# A nanobody against a RelE/ParE family toxin

A protein surface that mixes strand and helix asks two things of a binder: its hydrophobic side chains need partners of matching shape, and any polar group buried alongside them needs a hydrogen bond to replace lost water. The target here, a bacterial type II toxin-antitoxin system toxin of the RelE/ParE family, presents such a surface to a 115-residue nanobody.

Target sequence: MNHHILFTPQALEDLAQLDTPVAKRIIEKIQWLAEHLDQIQPETLTGAFANLYKLRVGHWRILYTIDAAQSQLTIHVIAHRRNVYKT

Starting nanobody: QVQLQESGGGLVQAGGSLRLSCAASGSISGFLQMTWYRQAPGKQREWVATMDSYGGLQYASSVEGRFTLSRDNAKNTVYLQMNSLKPEDTAVYYCNLLDKRGFYWGQGTQVTVSS

The two are predicted to dock like this:
């Protein structure tokens, strides 16, 4: 695993509220992301959130940041897609 | 499969201390985070403190300076040292393990702080 994954307290609470199969799929995709981050172009959010990236897992969106100097992937929010659109 | 067992809860007077343990019964190789939550009767579960796999520690503002996380790698155990306890700390305390396989919960240990 090339990047250290950190879940914020908010992201941990978001994950804890999901059904187990959904949470498992999201965790697996986040791990895939951390292992393949240098091979993809992360999708940014529009506007004022330019440093915040989005990962799509079914109907769910995972908002994250990357600290390349520390090789760290920080998961900030896990939300249904309708709750993350701002534009 | 990982099973988590909390222990160390009990009744203590305000100002007192308790040490909670969260012991994993299976391998925790590759865990991402181990977290303490608490839930008082009739309230939502509250995040308390988190240890990541690199030894980073985070605390809720309500407990910072009073609670301390530590681990014993040989025993696959994380500890929560709770000092200067207040009646507001009364809750069932739950340990949670996040790893690549999922999100695992212990059954909880009761902490009761009397005034």
């Amino acid at each position: 695993m090339n990047h250290h994954i950190l879940f914020t307290p908010q992201a941990l609470e978001d994950l804890a509220q999901l059904d187990t199969p959904v949470a498992k799929r999201i965790i697996e995709k986040i791990q895939w992301l951390a292992e393949h981050l240098d091979q993809i172009q992360p999708e940014t959010l529009t506007g004022a959130f330019a440093n915040l990236y989005k990962l799509r897992v079914g109907h769910w969106r995972i908002l994250y940041t990357i600290d390349a100097a520390q090789s760290q992937l920080t998961i900030h929010v896990i939300a249904h897609r309708r709750n993350v659109y701002k534009t | 499969q990982v099973q988590l067992q909390e222990s160390g809860g009990g009744l203590v007077q305000a100002g007192g201390s308790l040490r909670l343990s969260c012991a994993a019964s299976g391998s925790i190789s590759g865990f991402l985070q181990m977290t303490w939550y608490r839930q008082a009767p009739g309230k939502q579960r509250e995040w308390v403190a988190t240890m990541d796999s690199y030894g980073g520690l985070q605390y809720a503002s309500s407990v910072e300076g009073r609670f301390t996380l530590s681990r014993d790698n040989a025993k696959n155990t994380v500890y929560l040292q709770m000092n200067s306890l207040k009646p507001e700390d009364t809750a069932v305390y739950y340990c949670n393990l996040l790893d690549k396989r999922g999100f695992y919960w212990g059954q909880g240990t009761q902490v009761t702080v009397s005034s």

Nothing here is measured in a laboratory: the structures are predicted, and each effect is judged from the computed interface. Numbering runs sequentially along each chain and follows no antibody scheme. Mutations are always in the binder, and each candidate is built on and compared with the best design so far, called the reference.

## CDR2 and CDR3 across strand and helix

The first candidate is Ser53→Arg/Phe103→Glu. Ser53 in CDR2 grazes the target's His4, and Phe103 in CDR3 packs against its helical Leu15 and Ala16. Carrying both mutations, the modelled complex appears far less stable than the reference. No reliable pose emerges. Placing a carboxylate against nonpolar side chains is a plausible cause, but the arginine may also contribute.

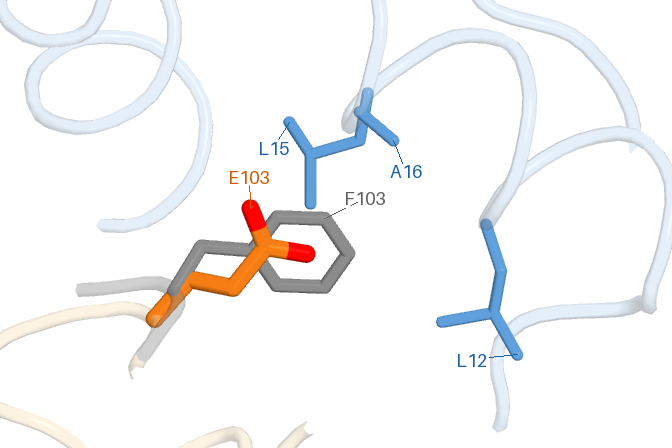
Phe103→Glu laid onto the earlier pose near target Leu12, Leu15 and Ala16, with the old side chain gray, the new one orange and target residues blue. These views use one predicted model apiece and draw its polar contacts as dashes; the discussion ignores those that don't recur across predictions.

Tyr54→Phe removes the hydroxyl from a CDR2 ring that lies against target His4. Predicted affinity increases, and this candidate becomes the reference. The ring keeps its His4 contact, while binder Trp47 gains packing on target Leu12 and binder Gln58 on target Pro9. The hydroxyl seems dispensable, and its removal may let the nanobody settle closer to the helix.

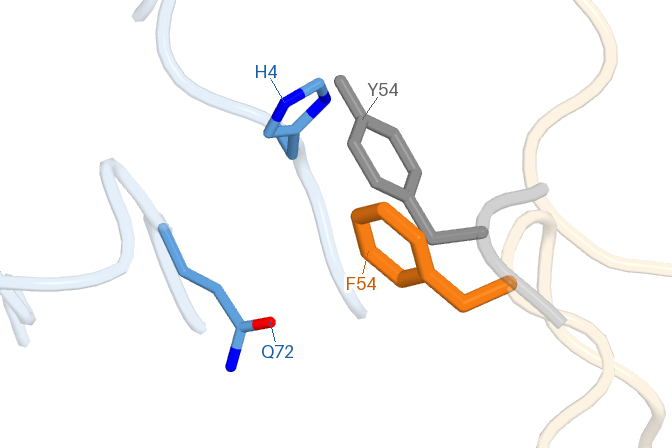
Tyr54→Phe beside target His4 and Gln72.

Lys100→Gly strips a CDR3 side chain that packs on target Gln31. The prediction flags a possible large affinity loss. The model cannot place this binder with confidence. In this version of the loop, the lost contact or glycine's extra flexibility may be costly.

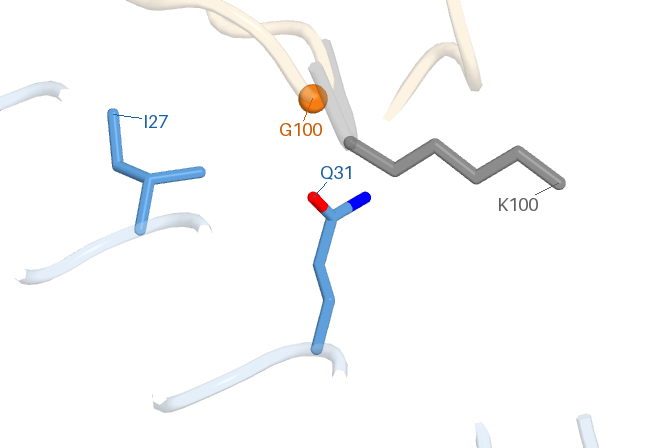
Lys100→Gly near target Ile27 and Gln31.

Leu98→Met alters the CDR3 residue nestled among target Phe7, Leu15 and Ile27. Its predicted effect is to reduce binding sharply, and no convincing pose remains. Methionine is also hydrophobic, so this cluster probably depends on leucine's compact, branched shape.

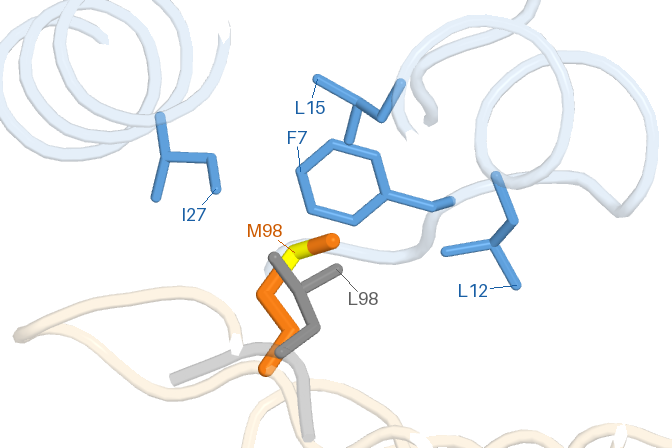
Leu98→Met among target Phe7, Leu12, Leu15 and Ile27.

Asp52→Phe/Asp99→Trp replaces two acids with aromatics. Asp52 in CDR2 rests on target Leu6, and Asp99 in CDR3 only brushes target Ile27. Binding is expected to fall far below the reference. The pose is unresolved; either ring could crowd the interface, and their effects cannot be separated.

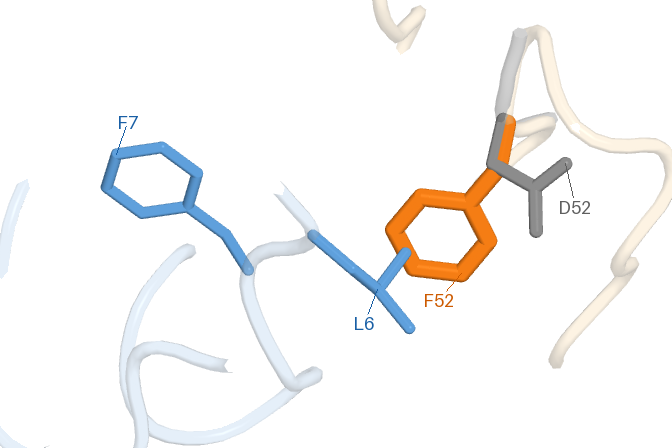
Asp52→Phe laid onto the earlier pose near target Leu6 and Phe7.

## CDR1 and the helix-facing surface

Phe31→Met changes a CDR1 residue with no steady target contact. This candidate underperforms the reference in the prediction. Methionine makes no steady contact either. Binder Thr35 gains packing on target Leu12, but binder Trp47 loses it, and binder Tyr37 loses both its hydrogen bond to the Leu12 backbone and its packing on target Ala16. The effect looks indirect, perhaps transmitted through the shape of CDR1.

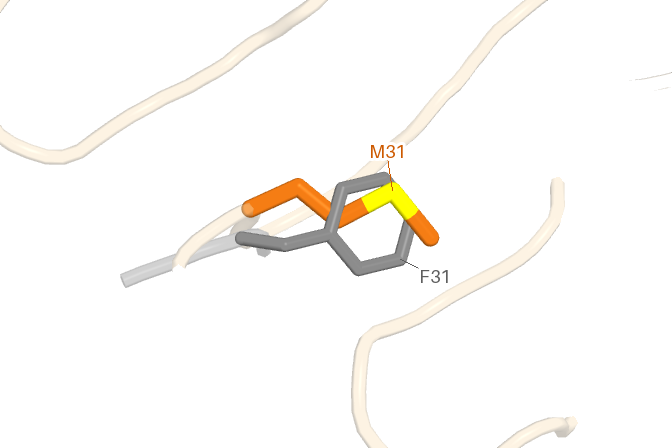
Phe31→Met, with no target residue close enough to draw.

Phe103→Ile swaps out a ring that, in the reference, spans target Leu15, Ala16, Ala23 and Ile27. With this mutation, the modelled complex appears less stable. Isoleucine reaches only Ala16, and the pose shifts. The Tyr37 and Trp47 contacts lost in the previous candidate go again, while binder Thr35 gains target Leu12 and binder Arg45 a salt bridge to target Glu13. This broad patch apparently needs more coverage than isoleucine provides.

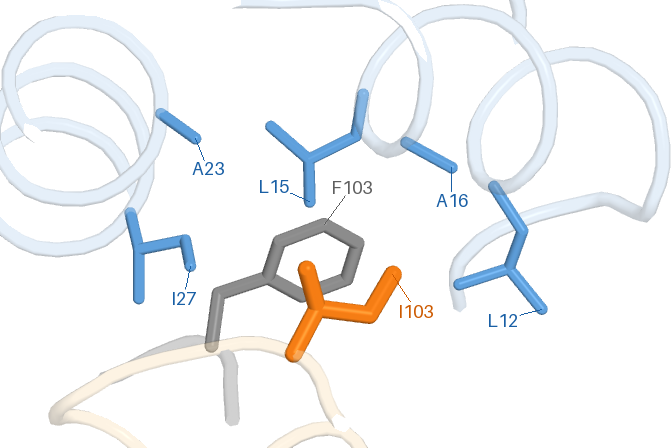
Phe103→Ile against target Leu12, Leu15, Ala16, Ala23 and Ile27.

Leu32→Ile moves the branch point of a CDR1 side chain that packs on target Ile5. Computed affinity rises, making this the reference. Ile32 touches both Ile5 and Phe7 of the target strand, and binder Gln33 adds packing on target Leu6, although binder Phe103 loses target Ala23. Branching nearer the backbone probably fits the strand more closely.

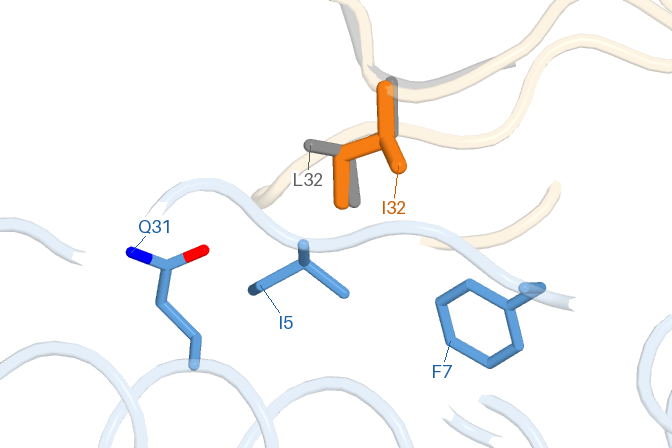
Leu32→Ile beside target Ile5, Phe7 and Gln31.

Next comes Thr50→Phe/Phe103→Ser. Thr50 in CDR2 contacts target Leu12, while Phe103 covers target Leu15, Ala16 and Ile27. The model flags a possible large loss of affinity. Phe50 reaches target Leu6, Pro9 and Leu12, but Ser103 merely grazes Ile27. Binder Trp47, Gln58 and Leu98 also lose their packing on Leu12, Pro9 and Ile27, respectively. The new ring may displace its neighbours while serine leaves the helical patch bare; neither effect is isolated.

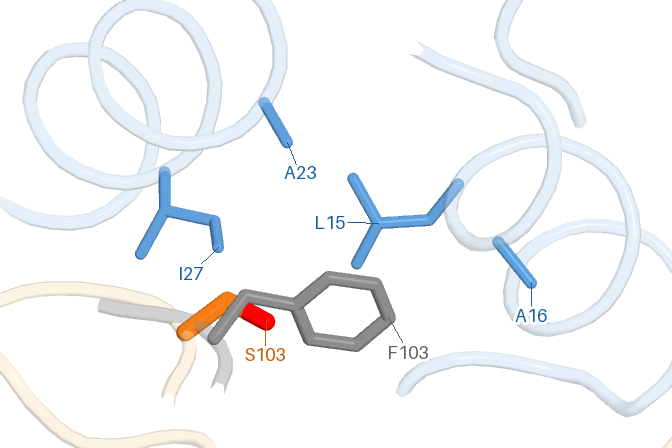
Phe103→Ser near target Leu15, Ala16, Ala23 and Ile27.

## Polar residues at the interface

Asp99→Asn neutralises the CDR3 residue that brushes target Ile27. The mutation is predicted to improve binding and is carried into the reference. Asparagine makes the same marginal contact, so contacts do not explain the gain. A neutral amide may be cheaper to hold near a hydrophobic surface, or may suit the loop better.

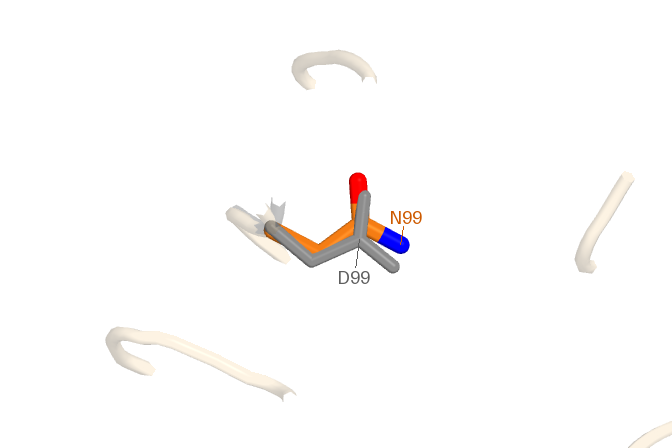
Asp99→Asn, with no target residue close enough to draw.

Gln33→Leu changes a CDR1 residue that packs on target Leu6 and Phe7 and hydrogen-bonds to the Phe7 backbone. Binding is expected to drop steeply relative to the reference, and the model finds no dependable pose. Leucine cannot make that hydrogen bond, which likely fixes the binder's position along the strand.

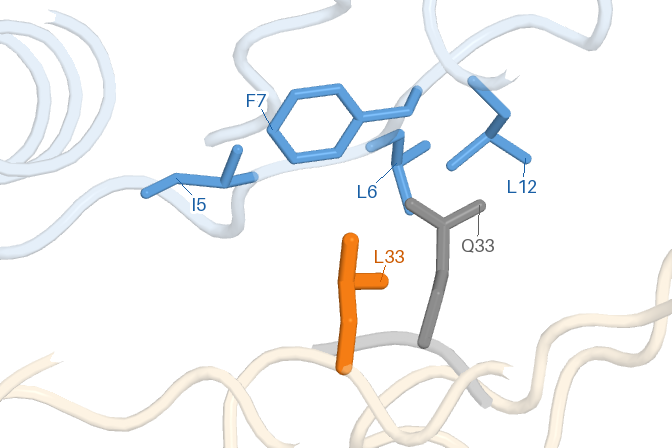
Gln33→Leu near target Ile5, Leu6, Phe7 and Leu12.

Asp52→Thr puts a neutral, branched residue where aspartate packs on target Leu6. In the prediction, this candidate falls far short of the reference. Threonine keeps only a glancing contact with Leu6. That seems a small change for so large a loss, so aspartate may also support the conformation of CDR2.

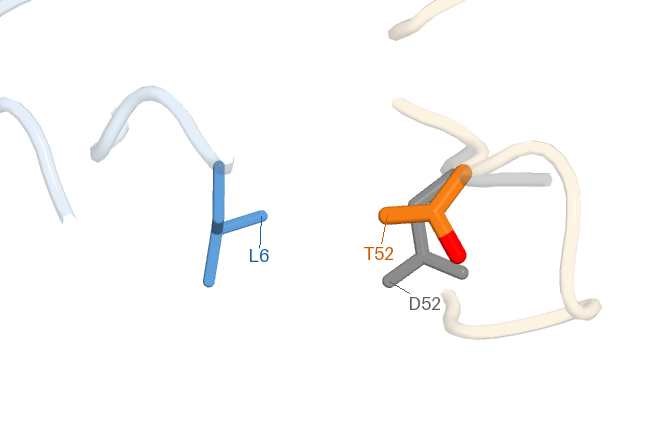
Asp52→Thr beside target Leu6.

## The CDR3 turn and neighbouring surfaces

Lys100→Gly/Arg101→Asn removes two positive charges from CDR3, where Lys100 packs on target Gln31 and Arg101 grazes target Lys24. Carrying this pair, the modelled complex appears more stable, and it becomes the reference. Gly100 lightly touches target Lys24, Ile27 and Gln31, while Asn101 still grazes Lys24. Binder Ile32 gains target Gln31 and binder Phe103 gains target Leu12. In exchange, binder Gln33 loses Leu6, and binder Tyr37 loses its packing and hydrogen bond with Leu12.

Less positive charge near Lys24, or a turn better suited to glycine and asparagine, could explain the gain. Lys100→Gly alone was strongly unfavorable, but that candidate also lacked Ile32 and Asn99, so the difference cannot be assigned to Asn101 alone.

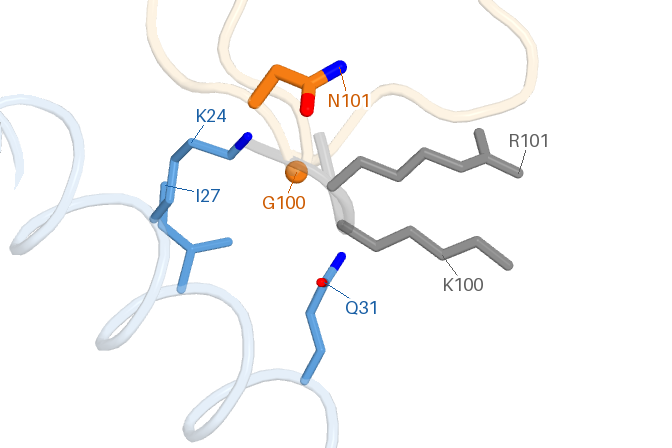
Lys100→Gly/Arg101→Asn near target Lys24, Ile27 and Gln31.

Ile32→Val trims one carbon from the side chain now touching target Ile5, Phe7 and Gln31. Predicted affinity decreases sharply, with no trustworthy pose. Valine keeps the branching but is shorter than both isoleucine and leucine, suggesting that this position needs reach as well as shape.

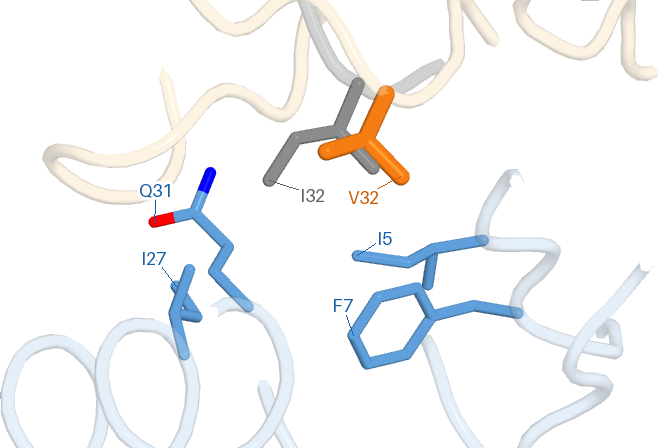
Ile32→Val among target Ile5, Phe7, Ile27 and Gln31.

Asn101→Tyr enlarges the residue that grazes target Lys24. The prediction flags a possible affinity loss. The Tyr101 backbone hydrogen-bonds to Lys24, and binder Gln33 and Tyr37 recover their contacts with target Leu6 and Leu12. However, Ile32 loses target Gln31 and Phe103 loses target Leu12. The interface seems to revert to its earlier arrangement, and the added hydrogen bonds apparently do not compensate.

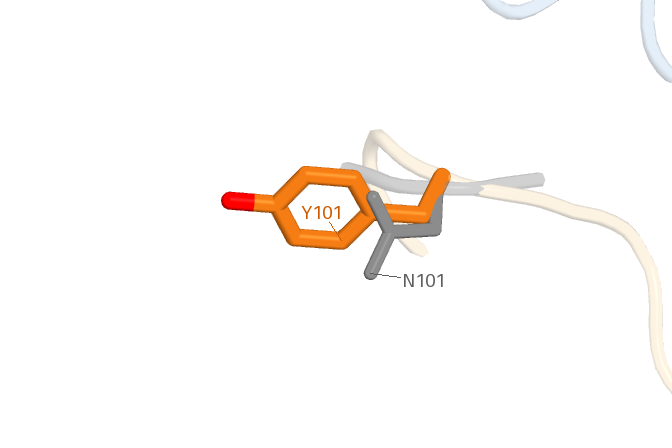
Asn101→Tyr, with the old binder laid onto the new pose and no target residue close enough to draw.

Thr35→Glu introduces an acid where threonine lightly touches target Leu12. Its predicted effect is a large reduction in binding, and the pose becomes uncertain. A longer, charged side chain would probably be buried against hydrophobic residues without a partner.

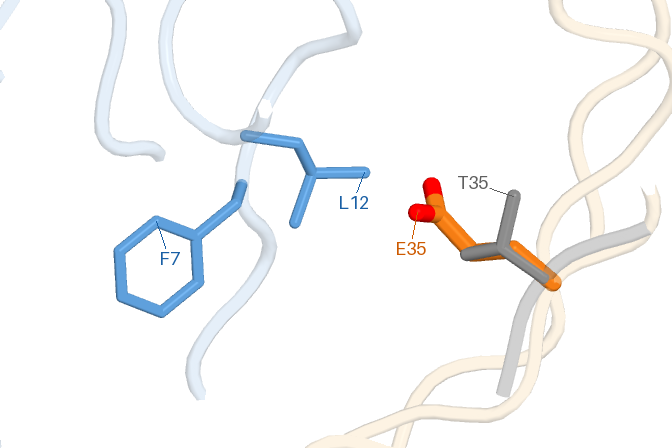
Thr35→Glu laid onto the earlier pose near target Phe7 and Leu12.

Thr50→Tyr/Gly100→Val adds bulk at two lightly contacting positions, Thr50 beside target Leu6 and Gly100 beside target Lys24, Ile27 and Gln31. Binding is expected to decrease greatly, and no confident placement results. Tyrosine may crowd the interface or valine may strain the turn; the pair does not reveal which.

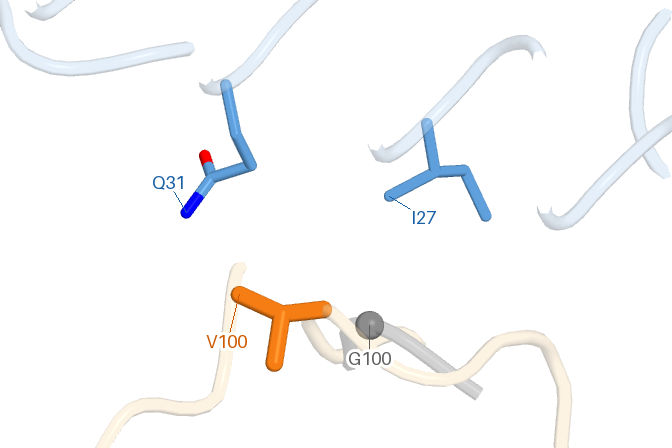
Gly100→Val near target Ile27 and Gln31.

## The assembled interface

The best design carries Leu32→Ile/Tyr54→Phe/Asp99→Asn/Lys100→Gly/Arg101→Asn. It has a confidently modelled interface and is predicted to bind far better than the starting nanobody.

Final nanobody: QVQLQESGGGLVQAGGSLRLSCAASGSISGFIQMTWYRQAPGKQREWVATMDSFGGLQYASSVEGRFTLSRDNAKNTVYLQMNSLKPEDTAVYYCNLLNGNGFYWGQGTQVTVSS

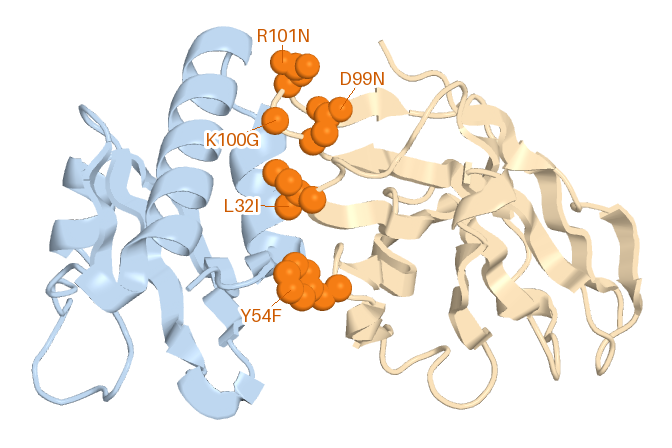
The whole final complex, with the target pale blue, the binder pale orange and side chains that differ from the start as orange spheres.

## What this target wants

Along the target strand, the predictions favor isoleucine at binder position 32 against Ile5, Phe7 and nearby Gln31, glutamine at 33 to hydrogen-bond to the Phe7 backbone, and phenylalanine at 54 against His4. Aspartate remains the preferred residue at 52.

Toward the helices, they favor leucine at 98 against target Phe7 and Leu15, and a broad phenylalanine ring at 103 across Leu12, Leu15 and Ala16. Binder Trp47 on target Pro9, Gln58 on target Leu6 and the Arg45 salt bridge to target Glu13 complete the modelled interface, though none of these is tested by mutation. Binder positions 99 to 101 do best as the small, neutral Asn-Gly-Asn, which should be treated as a unit because glycine fares badly in the original loop.

The predictions argue against shortening Ile32, replacing the amide of Gln33, putting an acid at 35 or giving up the ring at 103. Aromatics at 50, 52 and 99 are suspect, although they appear only in paired mutations. Even swaps that preserve hydrophobicity, such as methionine at 98 or at the noncontacting position 31, lower predicted binding, so side-chain shape deserves as much attention as polarity.